Interviewer: How does a nanobody grip a site where tryptophan and tyrosine rings lie among acidic side chains? The rings favor burial, while the charges need water or a partner. Our target is a bacterial PhnA protein N-terminal proteobacterial domain-containing protein.

The target sequence is: MSKKSQSKKQERTQSLNYFGKDLVRRCAAHCELCAAGSVPLSIFEVEPVPKEPELKHCLMICELCQQNLLRPKKMQVNHWRCLTTTIWSEVTAAKVVAVVVLQYLAADHAWAQEYLEQAYLDAQEQAWVDDWSL

The starting nanobody is: EVQLVESGGRLVRTGGSLRLSCAASGRTGGEVQNGWFRQAPGKEREVVAAIRLKTGTTWHADFVKGRFTISRDNAKNTVYLQMNSLKPEDTAVYYCAALVQRDEGLRRPYWGQGTQVTVSS

In silico complex, binder last:
Amino acid sequence: MSKKSQSKKQERTQSLNYFGKDLVRRCAAHCELCAAGSVPLSIFEVEPVPKEPELKHCLMICELCQQNLLRPKKMQVNHWRCLTTTIWSEVTAAKVVAVVVLQYLAADHAWAQEYLEQAYLDAQEQAWVDDWSL
Amino acid sequence: EVQLVESGGRLVRTGGSLRLSCAASGRTGGEVQNGWFRQAPGKEREVVAAIRLKTGTTWHADFVKGRFTISRDNAKNTVYLQMNSLKPEDTAVYYCAALVQRDEGLRRPYWGQGTQVTVSS
């Protein structure tokens, strides 16, 4: 990895950390996907990741949620039972992730399809869900 | 904006029945879905049942299927949860919720204060 590539990643991380005060207040020390408390949380950018960091694309999530999102074919499926609550979130990015994960799981898991039937998306949220997949 | 008030929670014996009510007041209108959630001590809040207002379609969690029924009286702006065959595991604070969409804005959840249901053995 070149020095130029490393410096660019550090600048992005610093820009994301600028959002940190707002994100910490919003998440209230809980993972914004699974609601876990008393665990380390980090900033996660919801796809499609914007060229310049945007607060609305950021979530504070635990490492387990992050690993399950990054390696979907090896995810712990039952971990996502929490998404029945997450689809009611006021945090749009959390709801978008919840629907995308449920769509991925619904092919093989009837409970995920049942949770999807509860979800209600406005046009902007549906467009975001449609812009990416796991 | 929308105010939700639950009622009907009380102590009941195992095998008993209870009906919870949730009355909506304030600036009503724009509700697209109602739900019942519960939270037991030390546990995370979980959805129990939901109803879509436009279609009347209902959903019930597996752990309450066949025992609980969500319904709504649109004229009274009131949603109900009929709870039959109650078990000690159903002991929780029960919250009603409304998902509200006004204009072309984002949908917003509103929550009631909760009503305690206690099921004794």

Designer: Every structure and binding effect here is computed, not measured. Numbering runs sequentially along each chain, without an antibody scheme. Each round makes replacements in the parent, the best design so far.

Interviewer: We begin with G35D in CDR1, where Gly35 grazes the target's Trp88. Is the variant expected to keep, gain or lose binding?

Designer: Likely to lose it. No reliable pose emerges, but an aspartate here may be crowded against the ring and cut off from water.

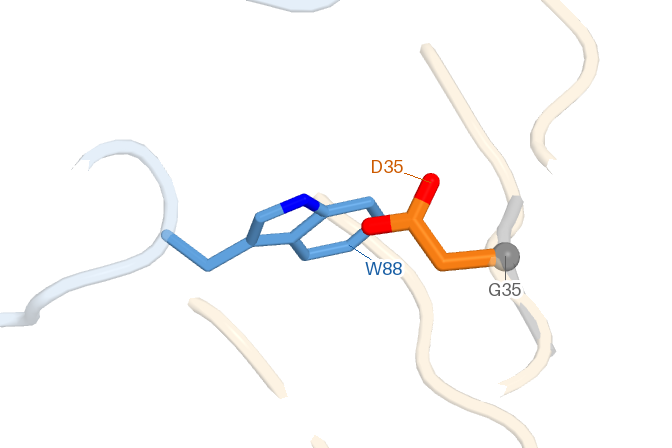
G35D is overlaid on the parent's pose near target Trp88, with the old side chain gray, the new one orange and target residues blue. These views use one predicted model apiece and draw its polar contacts as dashes; the text counts only contacts that most of the models share.

Interviewer: P109R replaces a CDR3 proline resting on the target's Glu90. My colleague wonders whether it binds better or worse. Your opinion?

Designer: Worse, by prediction, and its placement is uncertain. Arginine could in principle pair with glutamate, but proline's compact, rigid ring may matter more.

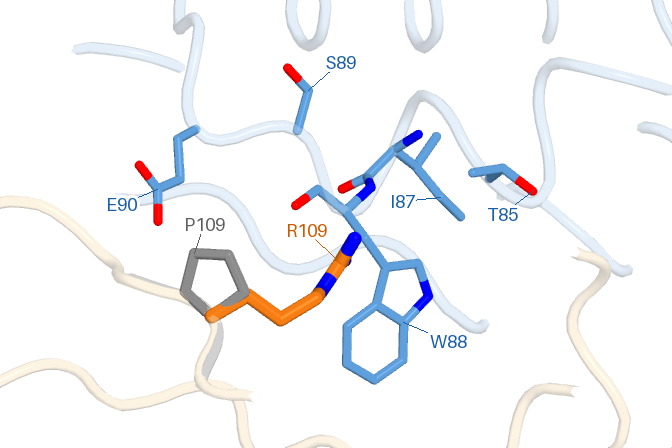
P109R is overlaid on the parent's pose beside target Thr85, Trp88 and Glu90.

Interviewer: The binder's Asn34 and Gly35 brush target Trp88, and its Arg108 brushes target Glu90. Verdict on N34Y+G35R+R108S?

Designer: Detrimental in the model, with no dependable pose. Added bulk near Trp88 is a plausible cause, though the three replacements cannot be separated.

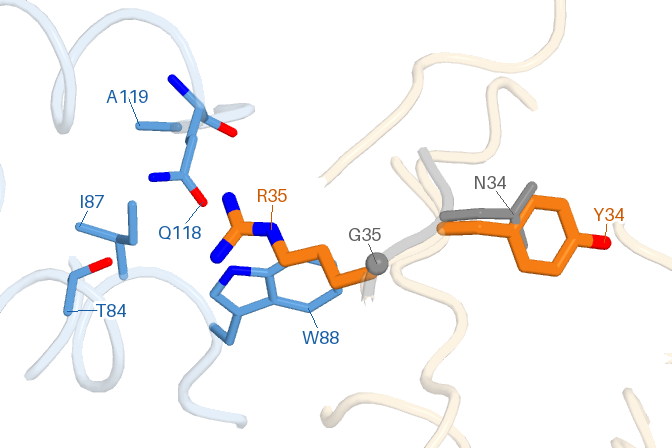
G35R and N34Y are overlaid on the parent's pose near target Thr84, Trp88 and Gln118.

Interviewer: In CDR2, Arg52 hydrogen-bonds to the backbone of target Glu117, and Thr57 has no stable contact. CDR3's Leu99 lies against target Trp88 and Tyr120. Does R52K+T57R+L99V represent an improvement?

Designer: Yes, a predicted improvement, and it becomes the parent. Lys52 bonds to the target backbone at both Glu117 and Ala119 and leans on Gln118. Val99 keeps both rings, while Arg57 finds no steady partner. Elsewhere, binder Asp62 gains a salt bridge to target Arg81, and binder Arg107 loses both a bond to Tyr120 and its proximity to the target's like-charged Lys95. The interface may settle more comfortably, but no single replacement can take the credit.

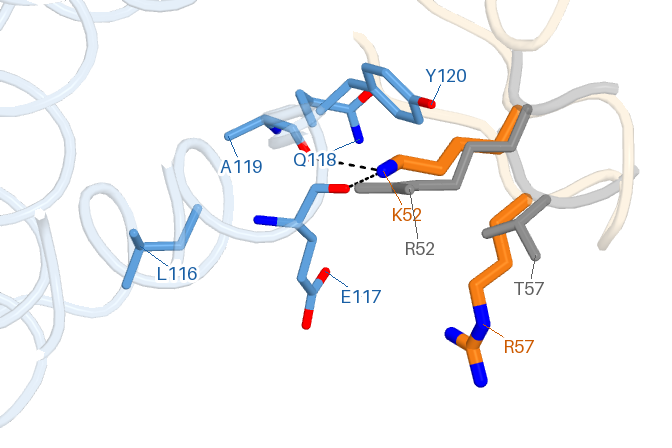
R52K and T57R are shown with target Glu117, Gln118, Ala119 and Tyr120.

Interviewer: Binder Val32 touches target Tyr120, binder Ala50 skims target Trp88 and Gln118, and binder Pro109 now rests on Trp88. Does V32Y+A50H+P109L improve recognition?

Designer: No, predicted recognition worsens greatly, and no convincing complex forms. All three side chains grow, so crowding is possible.

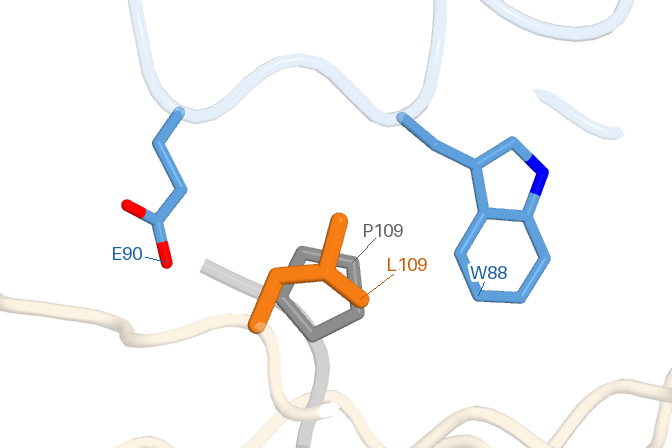
P109L is shown with target Trp88 and Glu90.

Interviewer: CDR3's Arg107 has no lasting target contact in this parent. Should we expect R107I to keep, gain or lose binding?

Designer: Likely to gain, and it is carried forward. Ile107 nestles against the target loop at Tyr120, Leu121 and Asp122. Binder Val32 adds a backbone hydrogen bond to Tyr120, and binder Gln33 also meets that residue, although binder Lys52 and Gln101 give up some contacts. A compact hydrophobic group probably fits this loop better than a long, charged one.

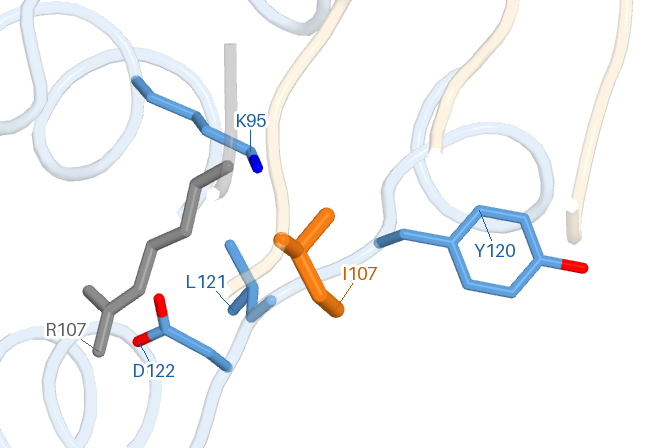
R107I is shown near target Lys95, Tyr120, Leu121 and Asp122, with the old binder laid onto the new pose.

Interviewer: Take W59R+G105Y+R108N. CDR2's Trp59 lies on target Tyr115 and Gln118. In CDR3, Gly105 grazes target Asp122 and Arg108 has no steady partner. What should I tell my colleague about its binding?

Designer: It is predicted to be far weaker, with no trustworthy pose. Losing tryptophan's broad packing face is my suspicion, but that replacement is not isolated.

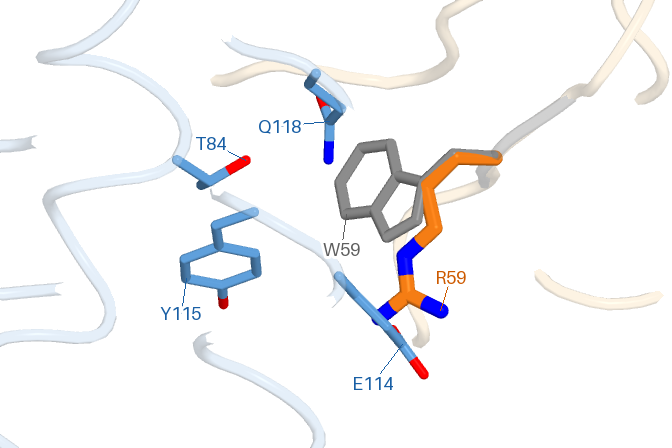
W59R is overlaid on the parent's pose near target Thr84, Glu114, Tyr115 and Gln118.

Interviewer: Binder Lys52 rests against target Glu117 and hydrogen-bonds to its backbone. Verdict on K52Y?

Designer: Strongly detrimental, as computed. Tyr52 instead touches and hydrogen-bonds to target Gln118. That seems a poor substitute for a flexible, positive group reaching the backbone of an acidic stretch.

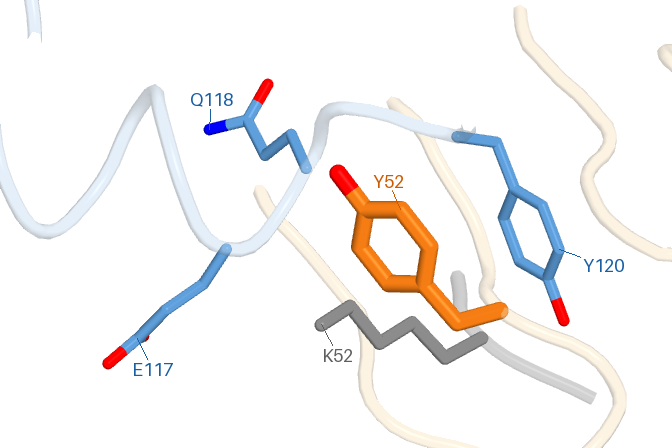
K52Y is shown with target Glu117, Gln118 and Tyr120.

Interviewer: Ala97, at the base of CDR3, sits against target Trp88. Is A97R an improvement?

Designer: No, a large predicted regression. The binder cannot be placed with confidence, and I infer that a space suited to a methyl group cannot hold arginine.

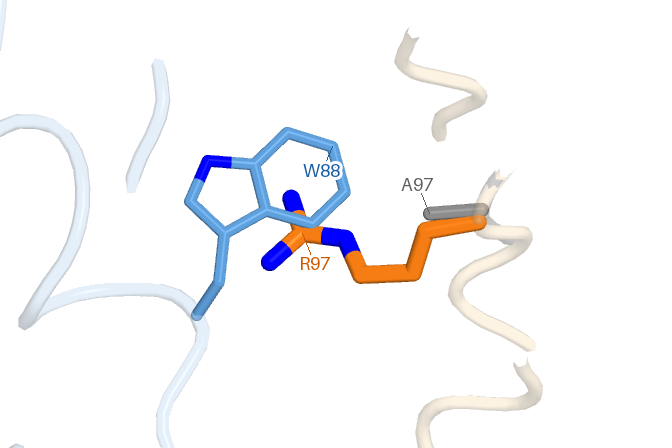
A97R is overlaid on the parent's pose beside target Trp88.

Interviewer: CDR1's Gln33 touches target Trp88, Gln118 and Tyr120 and bonds to the Gln118 backbone. Binder Lys52 holds target Glu117, and binder Pro109 meets target Glu90. Does Q33M+K52R+P109H confer better recognition?

Designer: No, modelled recognition worsens. Arg52 bonds to the target backbone at Glu117 and Ala119, and His109 still meets Glu90. Met33 keeps Trp88 and Gln118 but loses Tyr120 and the hydrogen bond, which its side chain cannot donate. That may contribute, as may binder Val32 losing its bond to Tyr120.

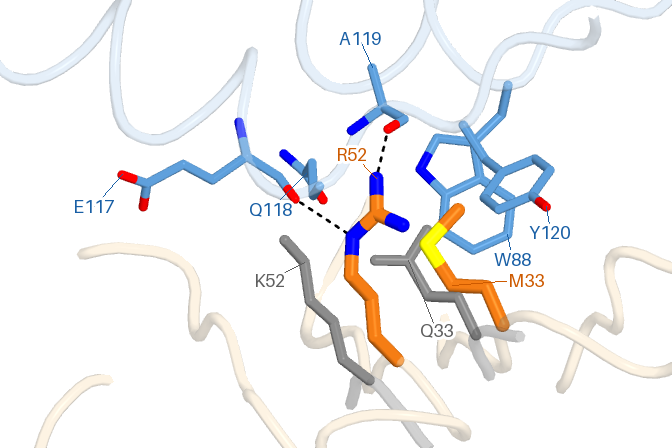
Q33M and K52R are shown with target Trp88, Glu117, Gln118 and Tyr120.

Interviewer: Binder Ala97 and Val99 both touch target Trp88, Val99 also reaches Tyr120, and binder Leu106 skims target Asp122. Would A97Y+V99M+L106K keep, gain or lose binding?

Designer: Likely to lose a great deal. There is no reliable pose to inspect, though two larger side chains could overfill the space around Trp88.

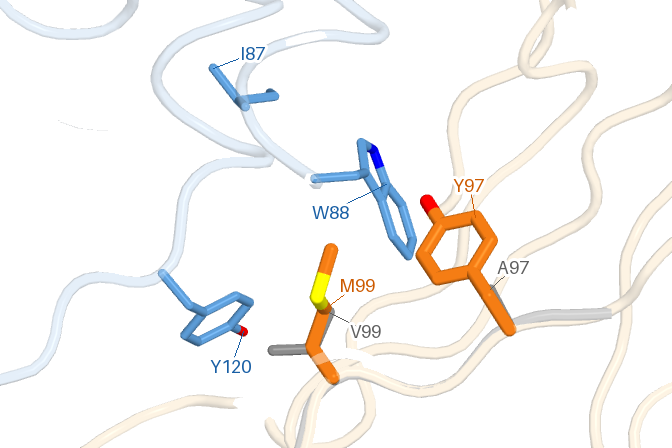
V99M and A97Y are overlaid on the parent's pose near target Ile87, Trp88 and Tyr120.

Interviewer: Binder Gly29 has no stable contact, Arg57 now forms a salt bridge with target Glu117, and Pro109 rests on target Glu90. My colleague asks how G29F+R57K+P109A compares with the parent. Your view?

Designer: It is expected to bind more poorly. Lys57 keeps the bridge, but neither Phe29 nor Ala109 engages the target steadily, and contacts with target Tyr120 and Leu121 thin out. Removing the proline may loosen CDR3, though the other replacements could contribute.

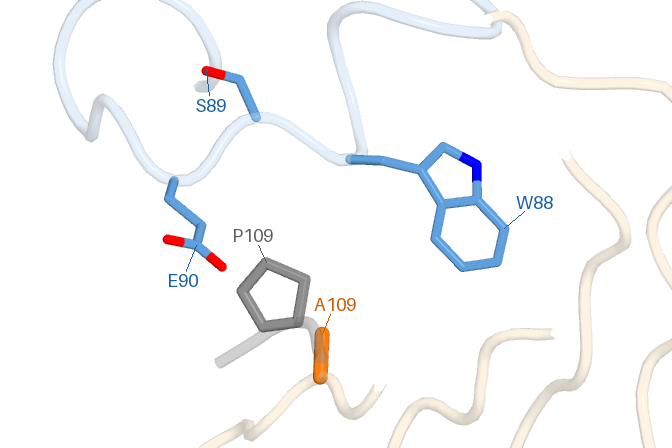
P109A is shown with target Trp88, Ser89 and Glu90.

Interviewer: Binder Gly35 still only brushes target Trp88. Verdict on G35R alone?

Designer: Severely detrimental in the prediction, with no settled pose. Since aspartate also loses here, lack of room is a likelier explanation than the sign of the charge.

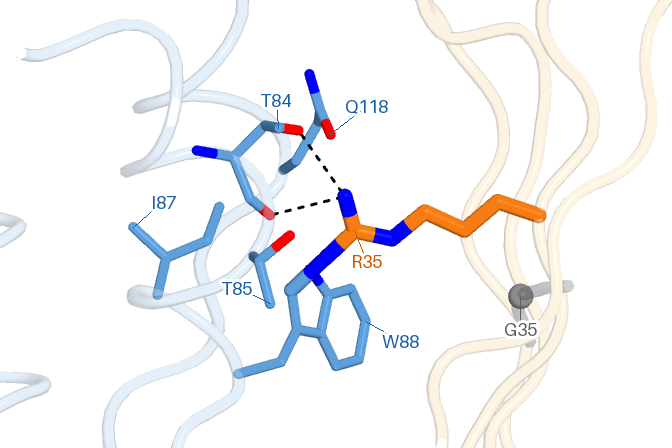
G35R is shown with target Thr84, Thr85, Trp88 and Gln118.

Interviewer: CDR2's Lys54 makes no persistent target contact. Does K54D represent an improvement?

Designer: Yes, a computed improvement, and this is the new parent. Asp54 merely grazes target Tyr120, so the contacts do not explain the gain.

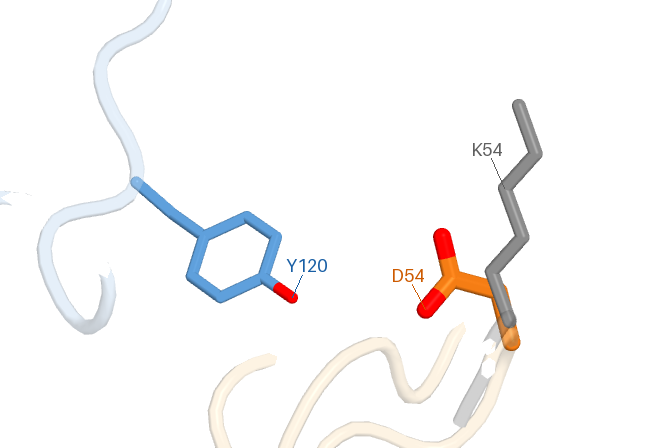
K54D is shown with target Tyr120.

Interviewer: Binder Gln33 lies against target Trp88 and Tyr120 and bonds to the Gln118 backbone. Does Q33R improve recognition?

Designer: No, predicted recognition worsens sharply. Arg33 keeps the backbone bond and Trp88 but leans on Gln118 in place of Tyr120, and binder Trp111 loses target Glu90. The hydrogen bond is apparently not enough when the side chain is longer and charged.

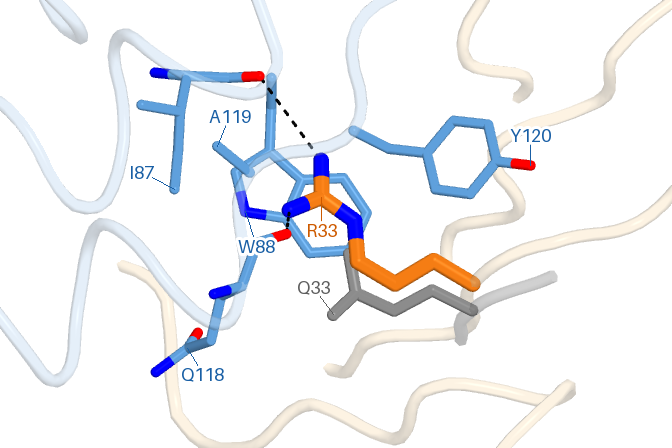
Q33R is shown with target Trp88, Gln118 and Tyr120.

Interviewer: Q33W replaces that same glutamine, with its two ring contacts and backbone bond. Is binding expected to hold, rise or fall?

Designer: Likely to fall steeply, and no credible pose emerges. Tryptophan is probably too bulky and rigid for the space the slender amide occupies.

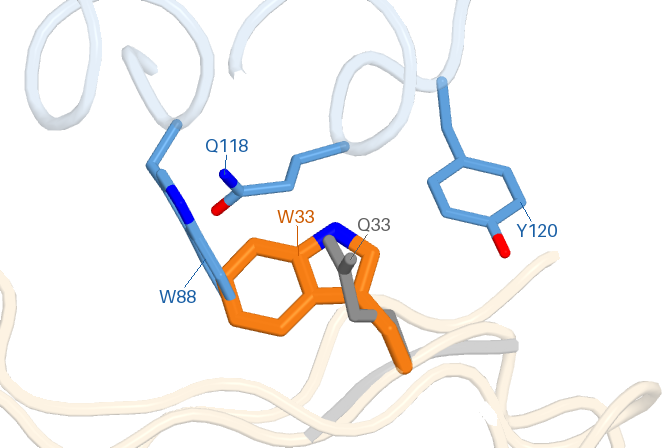
Q33W is overlaid on the parent's pose near target Trp88, Gln118 and Tyr120.

Interviewer: In CDR3, Asp103 has no steady partner, Leu106 skims target Asp122, and Pro109 sits on target Glu90. For my colleague, is D103Y+L106E+P109A stronger or weaker than the parent?

Designer: Weaker, by prediction. Tyr103 remains unengaged, Glu106 brushes Asp122, and Ala109 scarcely reaches Glu90, although binder Val99 regains target Tyr120. Lost proline packing or an acid placed near Asp122 could be responsible.

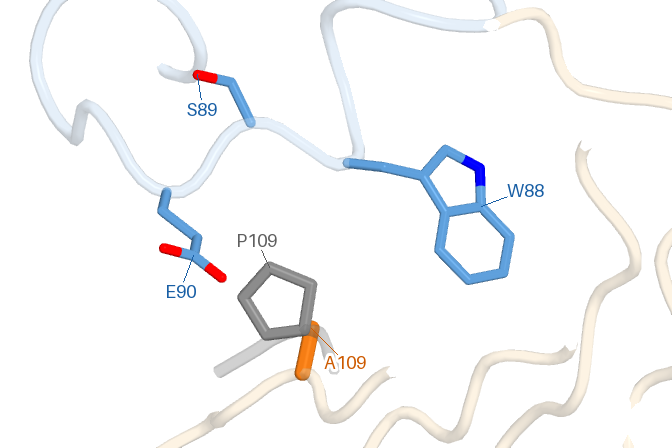
P109A is shown beside target Trp88, Ser89 and Glu90.

Interviewer: Which design comes out best overall?

Designer: The one carrying R52K+K54D+T57R+L99V+R107I. It is predicted to bind far better than the start, with moderate confidence in its interface.

Its sequence is: EVQLVESGGRLVRTGGSLRLSCAASGRTGGEVQNGWFRQAPGKEREVVAAIKLDTGRTWHADFVKGRFTISRDNAKNTVYLQMNSLKPEDTAVYYCAAVVQRDEGLIRPYWGQGTQVTVSS

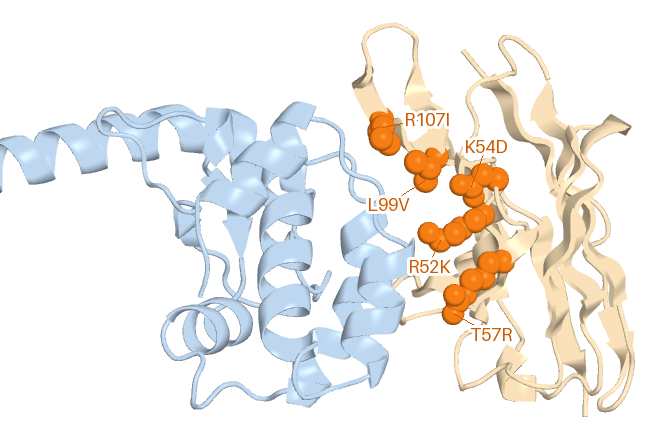
The whole final complex is shown with the target pale blue, the binder pale orange and side chains that differ from the start as orange spheres.

Interviewer: What does this target want from a binder?

Designer: The predictions favor a close fit around target Trp88, supplied by binder Gln33, Phe37, Ala97 and Val99, with Gly35 leaving room. Along the target's Tyr120 loop, they favor hydrophobic packing from binder Val32 and Ile107. The target backbone at Glu117 and Gln118 takes hydrogen bonds from a flexible lysine at binder position 52 and a neutral amide at 33.

Around that core, the binder's aromatic Trp59 covers target Tyr115 and Gln118, and its compact Pro109 meets target Glu90. Binder Arg57 and Asp62 form salt bridges with target Glu117 and Arg81 respectively, and aspartate is preferred to lysine at 54 for reasons that remain unclear.

The predictions argue against bulk or charge at binder positions 33, 35 and 97, against tyrosine at 52, and against replacing Pro109, though most evidence there comes from combined replacements. Acidic as the site is, they disfavor every lone replacement with arginine, which suggests that fit matters more here than added positive charge.